Side-chain swaps in a minibinder against a Microbacteriaceae ester cyclase

The surface that the binder covered on this Microbacteriaceae ester cyclase ran across several beta strands and onto the neighbouring loops and a stretch of helix. The binder, 65 residues long, met it with its first two helices and the loop between them. All structures and binding effects described here were predicted, and none was measured.

Target sequence: MGHEQVVLDFMDDVLNNHNPANAGKYLTEGMAWHGGTVGTVAGRDNVAGLMGAVVGAIPDLHAELQDMAVQDDKVVVRLVVTGTLQGDLLGVTGTGQAVRWDAIDYYRLEDGLIAEEWAGEDFTAFLNTSGAYRAPWIQ

Starting binder sequence: QDVPEIFQKYENGYYKFMEDVLKNGKFDPKEIEKFFKDYNKMTAKFFKYLMQGMSDEEFKESLKQ

Predicted starting complex, target first:
Amino acid sequence: MGHEQVVLDFMDDVLNNHNPANAGKYLTEGMAWHGGTVGTVAGRDNVAGLMGAVVGAIPDLHAELQDMAVQDDKVVVRLVVTGTLQGDLLGVTGTGQAVRWDAIDYYRLEDGLIAEEWAGEDFTAFLNTSGAYRAPWIQ
Amino acid sequence: QDVPEIFQKYENGYYKFMEDVLKNGKFDPKEIEKFFKDYNKMTAKFFKYLMQGMSDEEFKESLKQ
Repeated sequence: MGHEQVVLDFMDDVLNNHNPANAGKYLTEGMAWHGGTVGTVAGRDNVAGLMGAVVGAIPDLHAELQDMAVQDDKVVVRLVVTGTLQGDLLGVTGTGQAVRWDAIDYYRLEDGLIAEEWAGEDFTAFLNTSGAYRAPWIQ
Repeated sequence: QDVPEIFQKYENGYYKFMEDVLKNGKFDPKEIEKFFKDYNKMTAKFFKYLMQGMSDEEFKESLKQ
């Protein structure tokens, strides 16, 4: 199975079919997830918990693949993420508002599993579409 | 430079990177890792400013590292 297919299967099962309990089967034990807002989340179970928090807050979450590249053990994906914010996430109260943000995620694989991820979520777009912050340069 | 201009410049840099990162189906792992380190560090500062009651002055000071 190619490195890109592991990432695609993870996204499809965990995010787009809303099975965050399955996250661990795609991850190495020492998985490291690097984000901006929460920093680094380390360990398979902790990263799986992060996925559960996101899918739980946005139960209809959909990550639509826009572009993808693979080089050796590295995968880059560009996504548009949409959904309905029903729970609290990143200090924003979910009231059923529609959310949309662009994302670019960078993965390193090890032995057919995701070992490391750098998550580049457009946090401003999440805040703007959720109503938590109105960016003056965005309508 | 005021705070909204700092945010806009940062956001424009993000979308420029997104547009360019997969050009011709190739990427440089070292350049992309540096971008993510810089971007994620800046995102953390924006999060504190926007969501945790940081003043404009405190935010500008935090940009000095």

Each candidate was made from the running best, initially the starting binder, and its swaps were carried forward only where stated.

The first candidate combined F27Y with F36L and came out behind in the prediction. In the binder's loop, tyrosine hydrogen bonded to the backbone of target Q71 and K74 but gave up phenylalanine's packing against K74, V76 and Y106. In helix 2, the smaller leucine no longer reached target A119 and G120. Either loss could have been responsible.

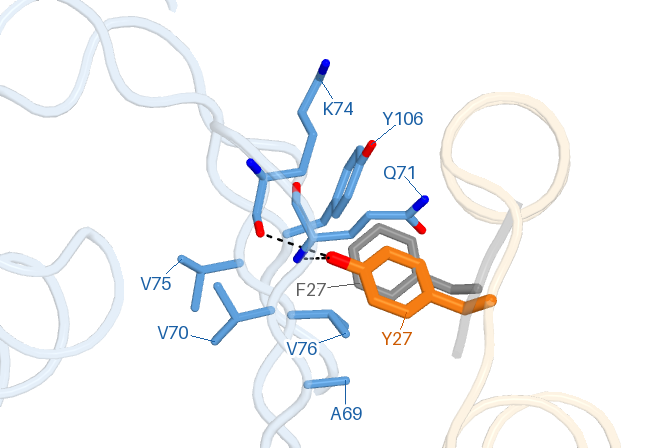
F27Y is shown among target A69, Q71, K74, V76 and Y106, with the old side chain gray, the new one orange and target residues blue. In every panel, a dashed line is a polar contact in that particular model; some don't hold up in repeat predictions, and the text doesn't count them.

Y14N with F17Q gave a poorer predicted binder. Both helix 1 rings had rested on target I104, and the tyrosine had also hydrogen bonded to the backbone of target D102, I104 and G120. Neither amide held a lasting contact, so the pair probably left this nonpolar patch less well covered.

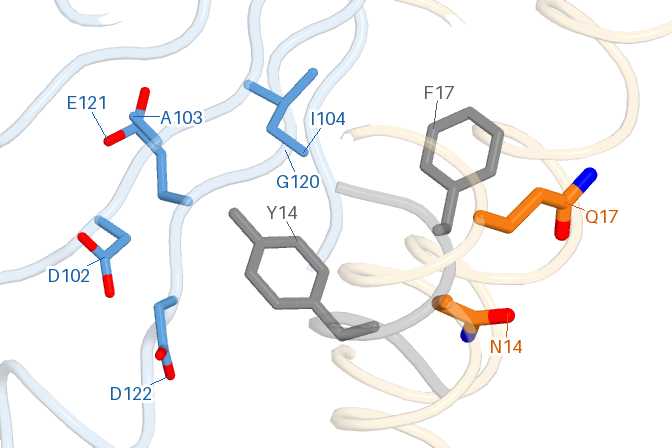
Y14N and F17Q are shown with target D102, I104, G120 and D122.

I32L and A44V, both in helix 2, left computed binding about level. Leucine met target Y106 as isoleucine had, while valine settled against target G36, which alanine had only grazed, without evident benefit.

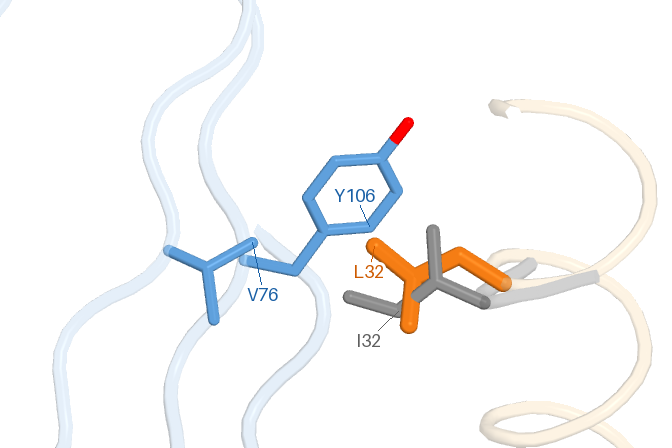
I32L is shown beside target V76 and Y106.

Y14H alone was predicted to be tolerated. Histidine kept none of the tyrosine's backbone hydrogen bonds or its packing against target I104, G120 and D122. Those contacts therefore seemed dispensable, and their loss alone could not explain the earlier result for Y14N with F17Q.

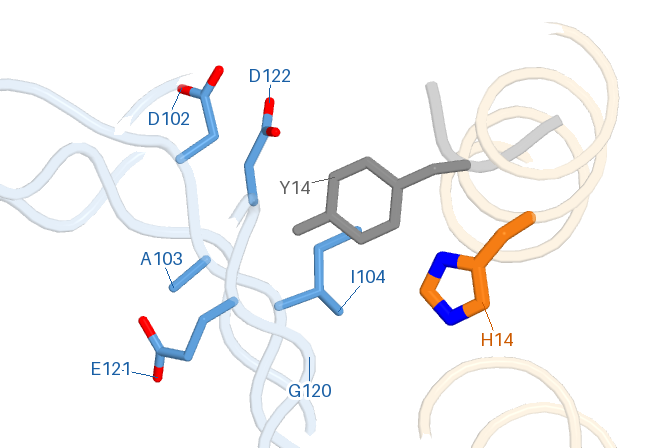
Y14H is shown with target D102, I104, G120 and D122.

With E11L, computed binding went up, and this candidate became the running best. The helix 1 glutamate had held its negative charge close to that of target D122. Leucine instead packed against both D122 and target W137. The swap plausibly relieved a repulsion while giving the target's indole ring a nonpolar partner.

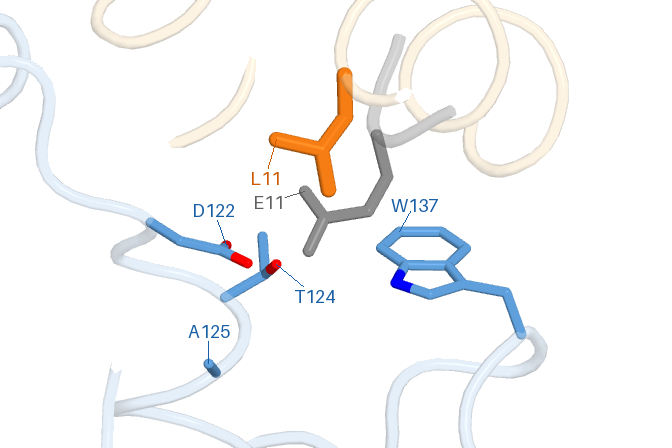
E11L is shown with target D122, T124, A125 and W137.

The calculation disfavored M18F with L22E, both in helix 1. Phenylalanine added target V76 to methionine's contact with I104. Glutamate formed a salt bridge with target R78, but it sat near the acidic D67 and lost leucine's packing on M68 and V76. The bridge may not have repaid these costs, although the bulkier ring at position 18 could also have contributed.

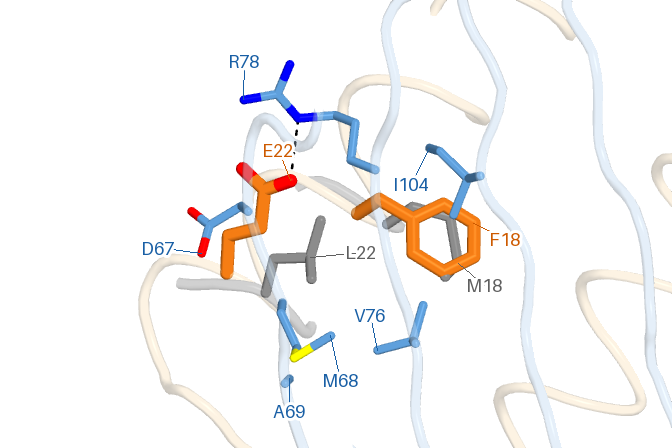
L22E and M18F are shown with target D67, M68, V76, R78 and I104.

L22K with N40Y fell far behind in the prediction. The binder's leucine had lain against target D67, M68, V76 and R78, and its helix 2 asparagine had fitted against target G35 and G36 while hydrogen bonding to the backbone of H34. The new binder could not be placed reliably, so repulsion between lysine and target R78, or crowding by the tyrosine, remained conjecture.

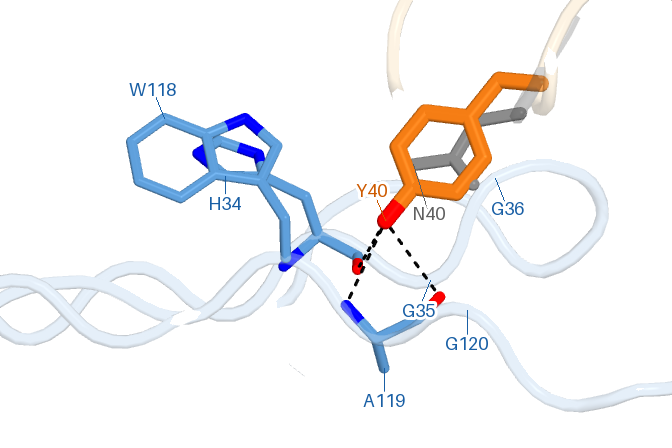
N40Y is shown with target H34, G35, G36 and W118.

F47Y made little difference to computed binding. This helix 2 ring stayed against target T37, L90 and F123, and the added hydroxyl reached the backbone of L90. Such a hydrogen bond often gains little, because both partners must first shed water.

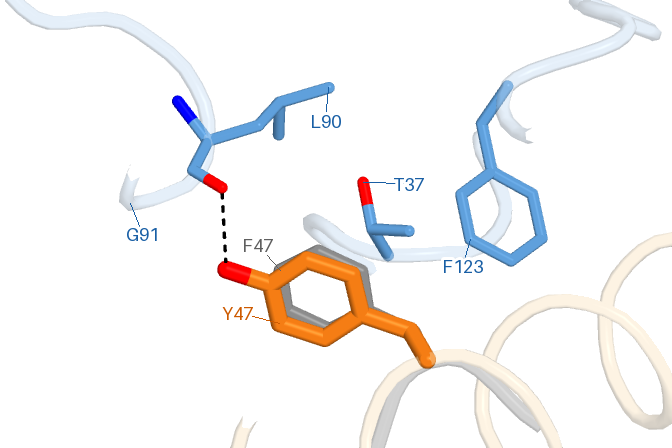
F47Y is shown with target T37, L90, G91 and F123.

Q8K with I32V was predicted to be roughly neutral. In helix 1, lysine leaned on target W137 as glutamine had, and in helix 2 the shorter valine still reached target Y106. Position 32 thus appeared to accept several branched nonpolar side chains.

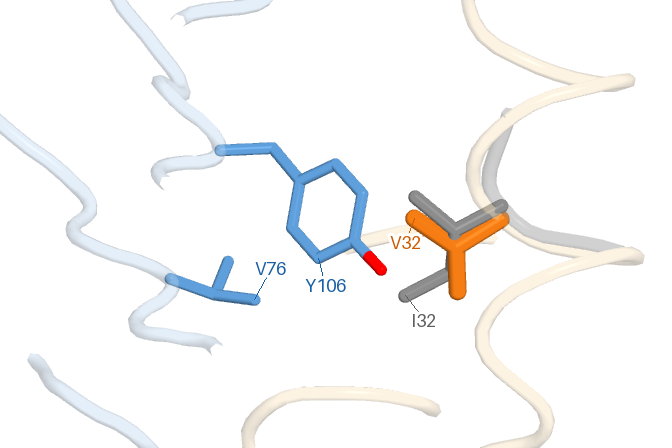
I32V is shown beside target V76 and Y106.

The candidate carrying F47W drew level with the running best in the calculation. Tryptophan covered the same target residues as phenylalanine, T37, L90 and F123, suggesting that the site had room for a larger ring but no need of one.

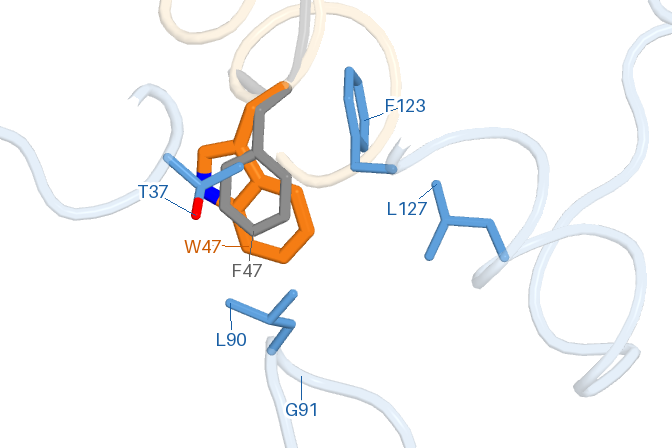
F47W is shown with target T37, L90, F123 and L127.

Y14F together with F27W came out ahead in the prediction, and both swaps joined E11L in the running best. In the loop, tryptophan retained the packing on target Q71, K74, V76 and Y106 and the backbone hydrogen bond to Q71. It also extended over target A69 and V70 and hydrogen bonded to Y106, which a phenylalanine ring cannot do. At position 14, phenylalanine lost the tyrosine's hydrogen bonds and touched only target G120, while the binder's neighbouring Y15 gained bonds to the backbone of target D102, G120 and D122. The gain could have come from the broader indole, this rearrangement or both.

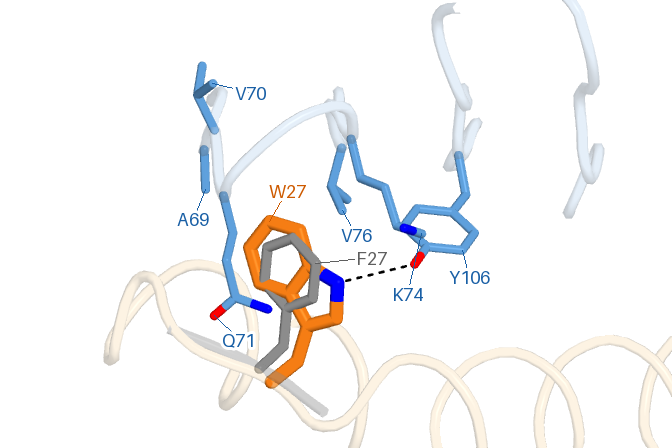
F27W is shown with target A69, V70, Q71, K74, V76 and Y106.

Q8K with D56A was neither favored nor disfavored by the calculation. Lysine again preserved the contact with target W137, and position 56, in helix 3, had no persistent contact with the target before or after.

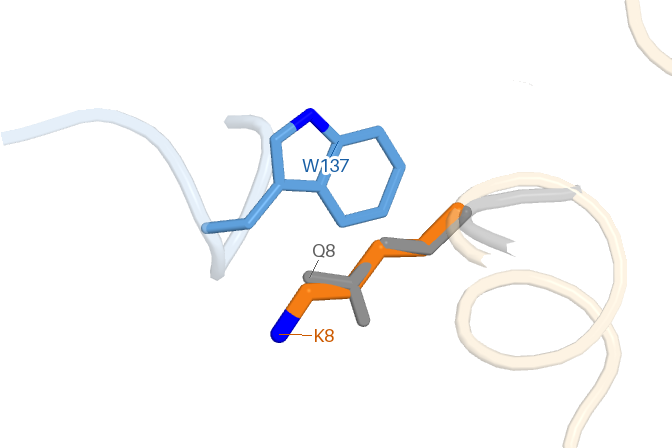
Q8K is shown beside target W137.

After K26Q, computed binding was much the same. Both side chains merely brushed target Q71 from the binder's loop, so the charge there seemed to matter little.

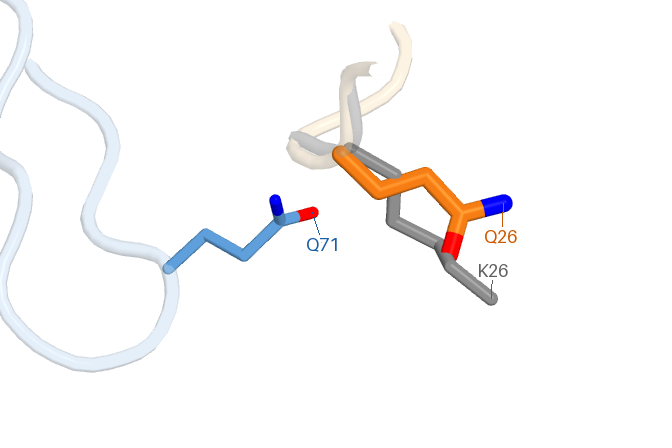
K26Q is shown beside target Q71.

Pairing Q8K with F36L was predicted to be damaging. Leucine kept target Y106 and W118 but lost the phenylalanine's reach to I104, A119 and G120, and this time lysine slipped off target W137. Since Q8K had been tolerated in other pairings, F36L was the likelier cause, perhaps because a branched side chain fitted these strands less well than a flat ring.

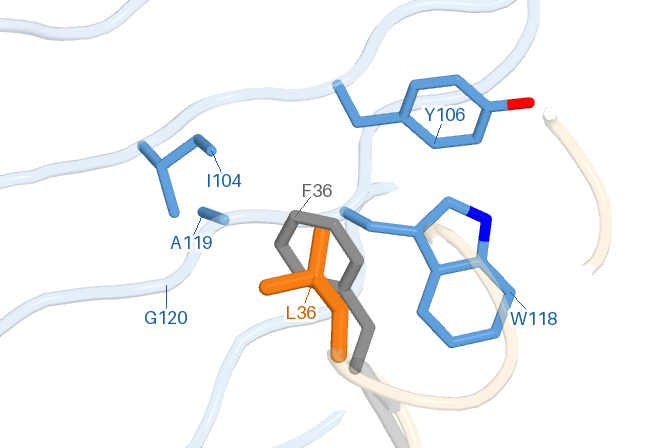
F36L is shown with target I104, Y106, W118, A119 and G120.

F36M with F46W yielded a comparable predicted binder. Methionine retained only target W118. Further along helix 2, tryptophan stayed on target Y133 and W137 and traded packing on F123 and T124 for a hydrogen bond to T124. The contacts did not explain this tolerance, since methionine covered even less than leucine had; its flexibility or compensation by the tryptophan may have helped.

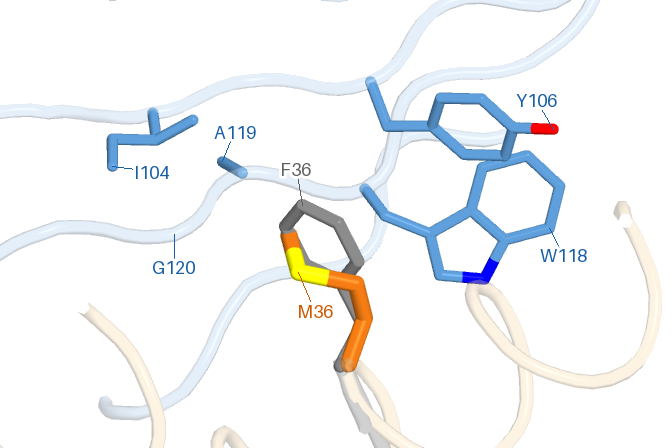
F36M is shown with target I104, Y106, W118, A119 and G120.

F46S on its own sent computed binding down. Phenylalanine had spanned target F123, T124, Y133 and W137, whereas serine held on to none of them. A small polar side chain was apparently unable to fill this largely aromatic corner.

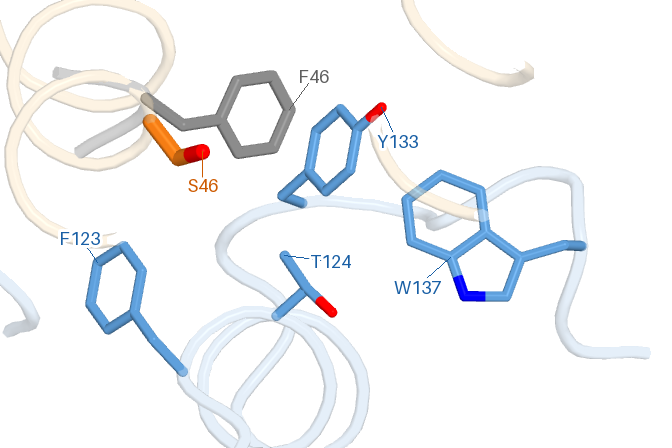
F46S is shown with target F123, T124, Y133 and W137.

L22F with F36L was disfavored by the calculation. Phenylalanine at position 22 kept leucine's partners and added target V77 and I104, while leucine at position 36 again withdrew from target I104, A119 and G120. The outcome matched the other candidates containing F36L, leaving the effect of L22F itself unresolved.

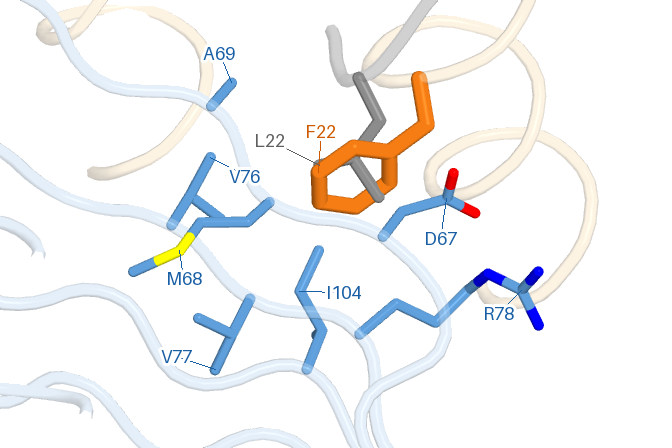
L22F is shown with target D67, M68, V76, V77, R78 and I104.

The best design overall carried E11L, Y14F and F27W. It was a far better predicted binder than the starting design, and its interface was modelled with confidence.

Final binder sequence: QDVPEIFQKYLNGFYKFMEDVLKNGKWDPKEIEKFFKDYNKMTAKFFKYLMQGMSDEEFKESLKQ

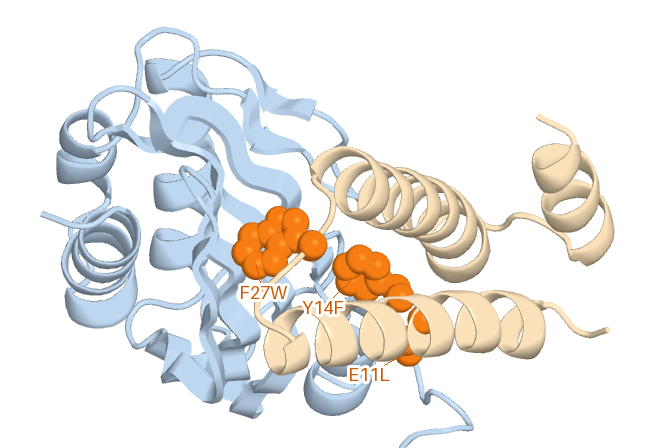
The final complex is shown with the target pale blue, the binder pale orange and the side chains from E11L, Y14F and F27W as orange spheres.

Taken together, the predictions favored broad nonpolar and aromatic coverage of this target. The clearest preferences, each isolated by a single swap, were for leucine over glutamate at binder position 11, beside target D122 and W137, and for a large ring over serine at position 46, among target F123, Y133 and W137. Tryptophan at position 27, stretching from target A69 to Y106, was favored jointly with phenylalanine at position 14, with binder Y15 supplying hydrogen bonds to the target backbone. Paired swaps gave less direct support for keeping binder F36 over target I104 and W118, binder L22 against target M68 and V76, and the compact binder N40 beside target G35 and G36.

The calculation allowed latitude among aromatic residues at binder position 47, branched nonpolar ones at 32 and polar ones at 26. It argued against an acid at position 11, a small polar residue at 46 and leucine at 36, and more tentatively against a charge at 22, a bulky ring at 40, or amides at both 14 and 17.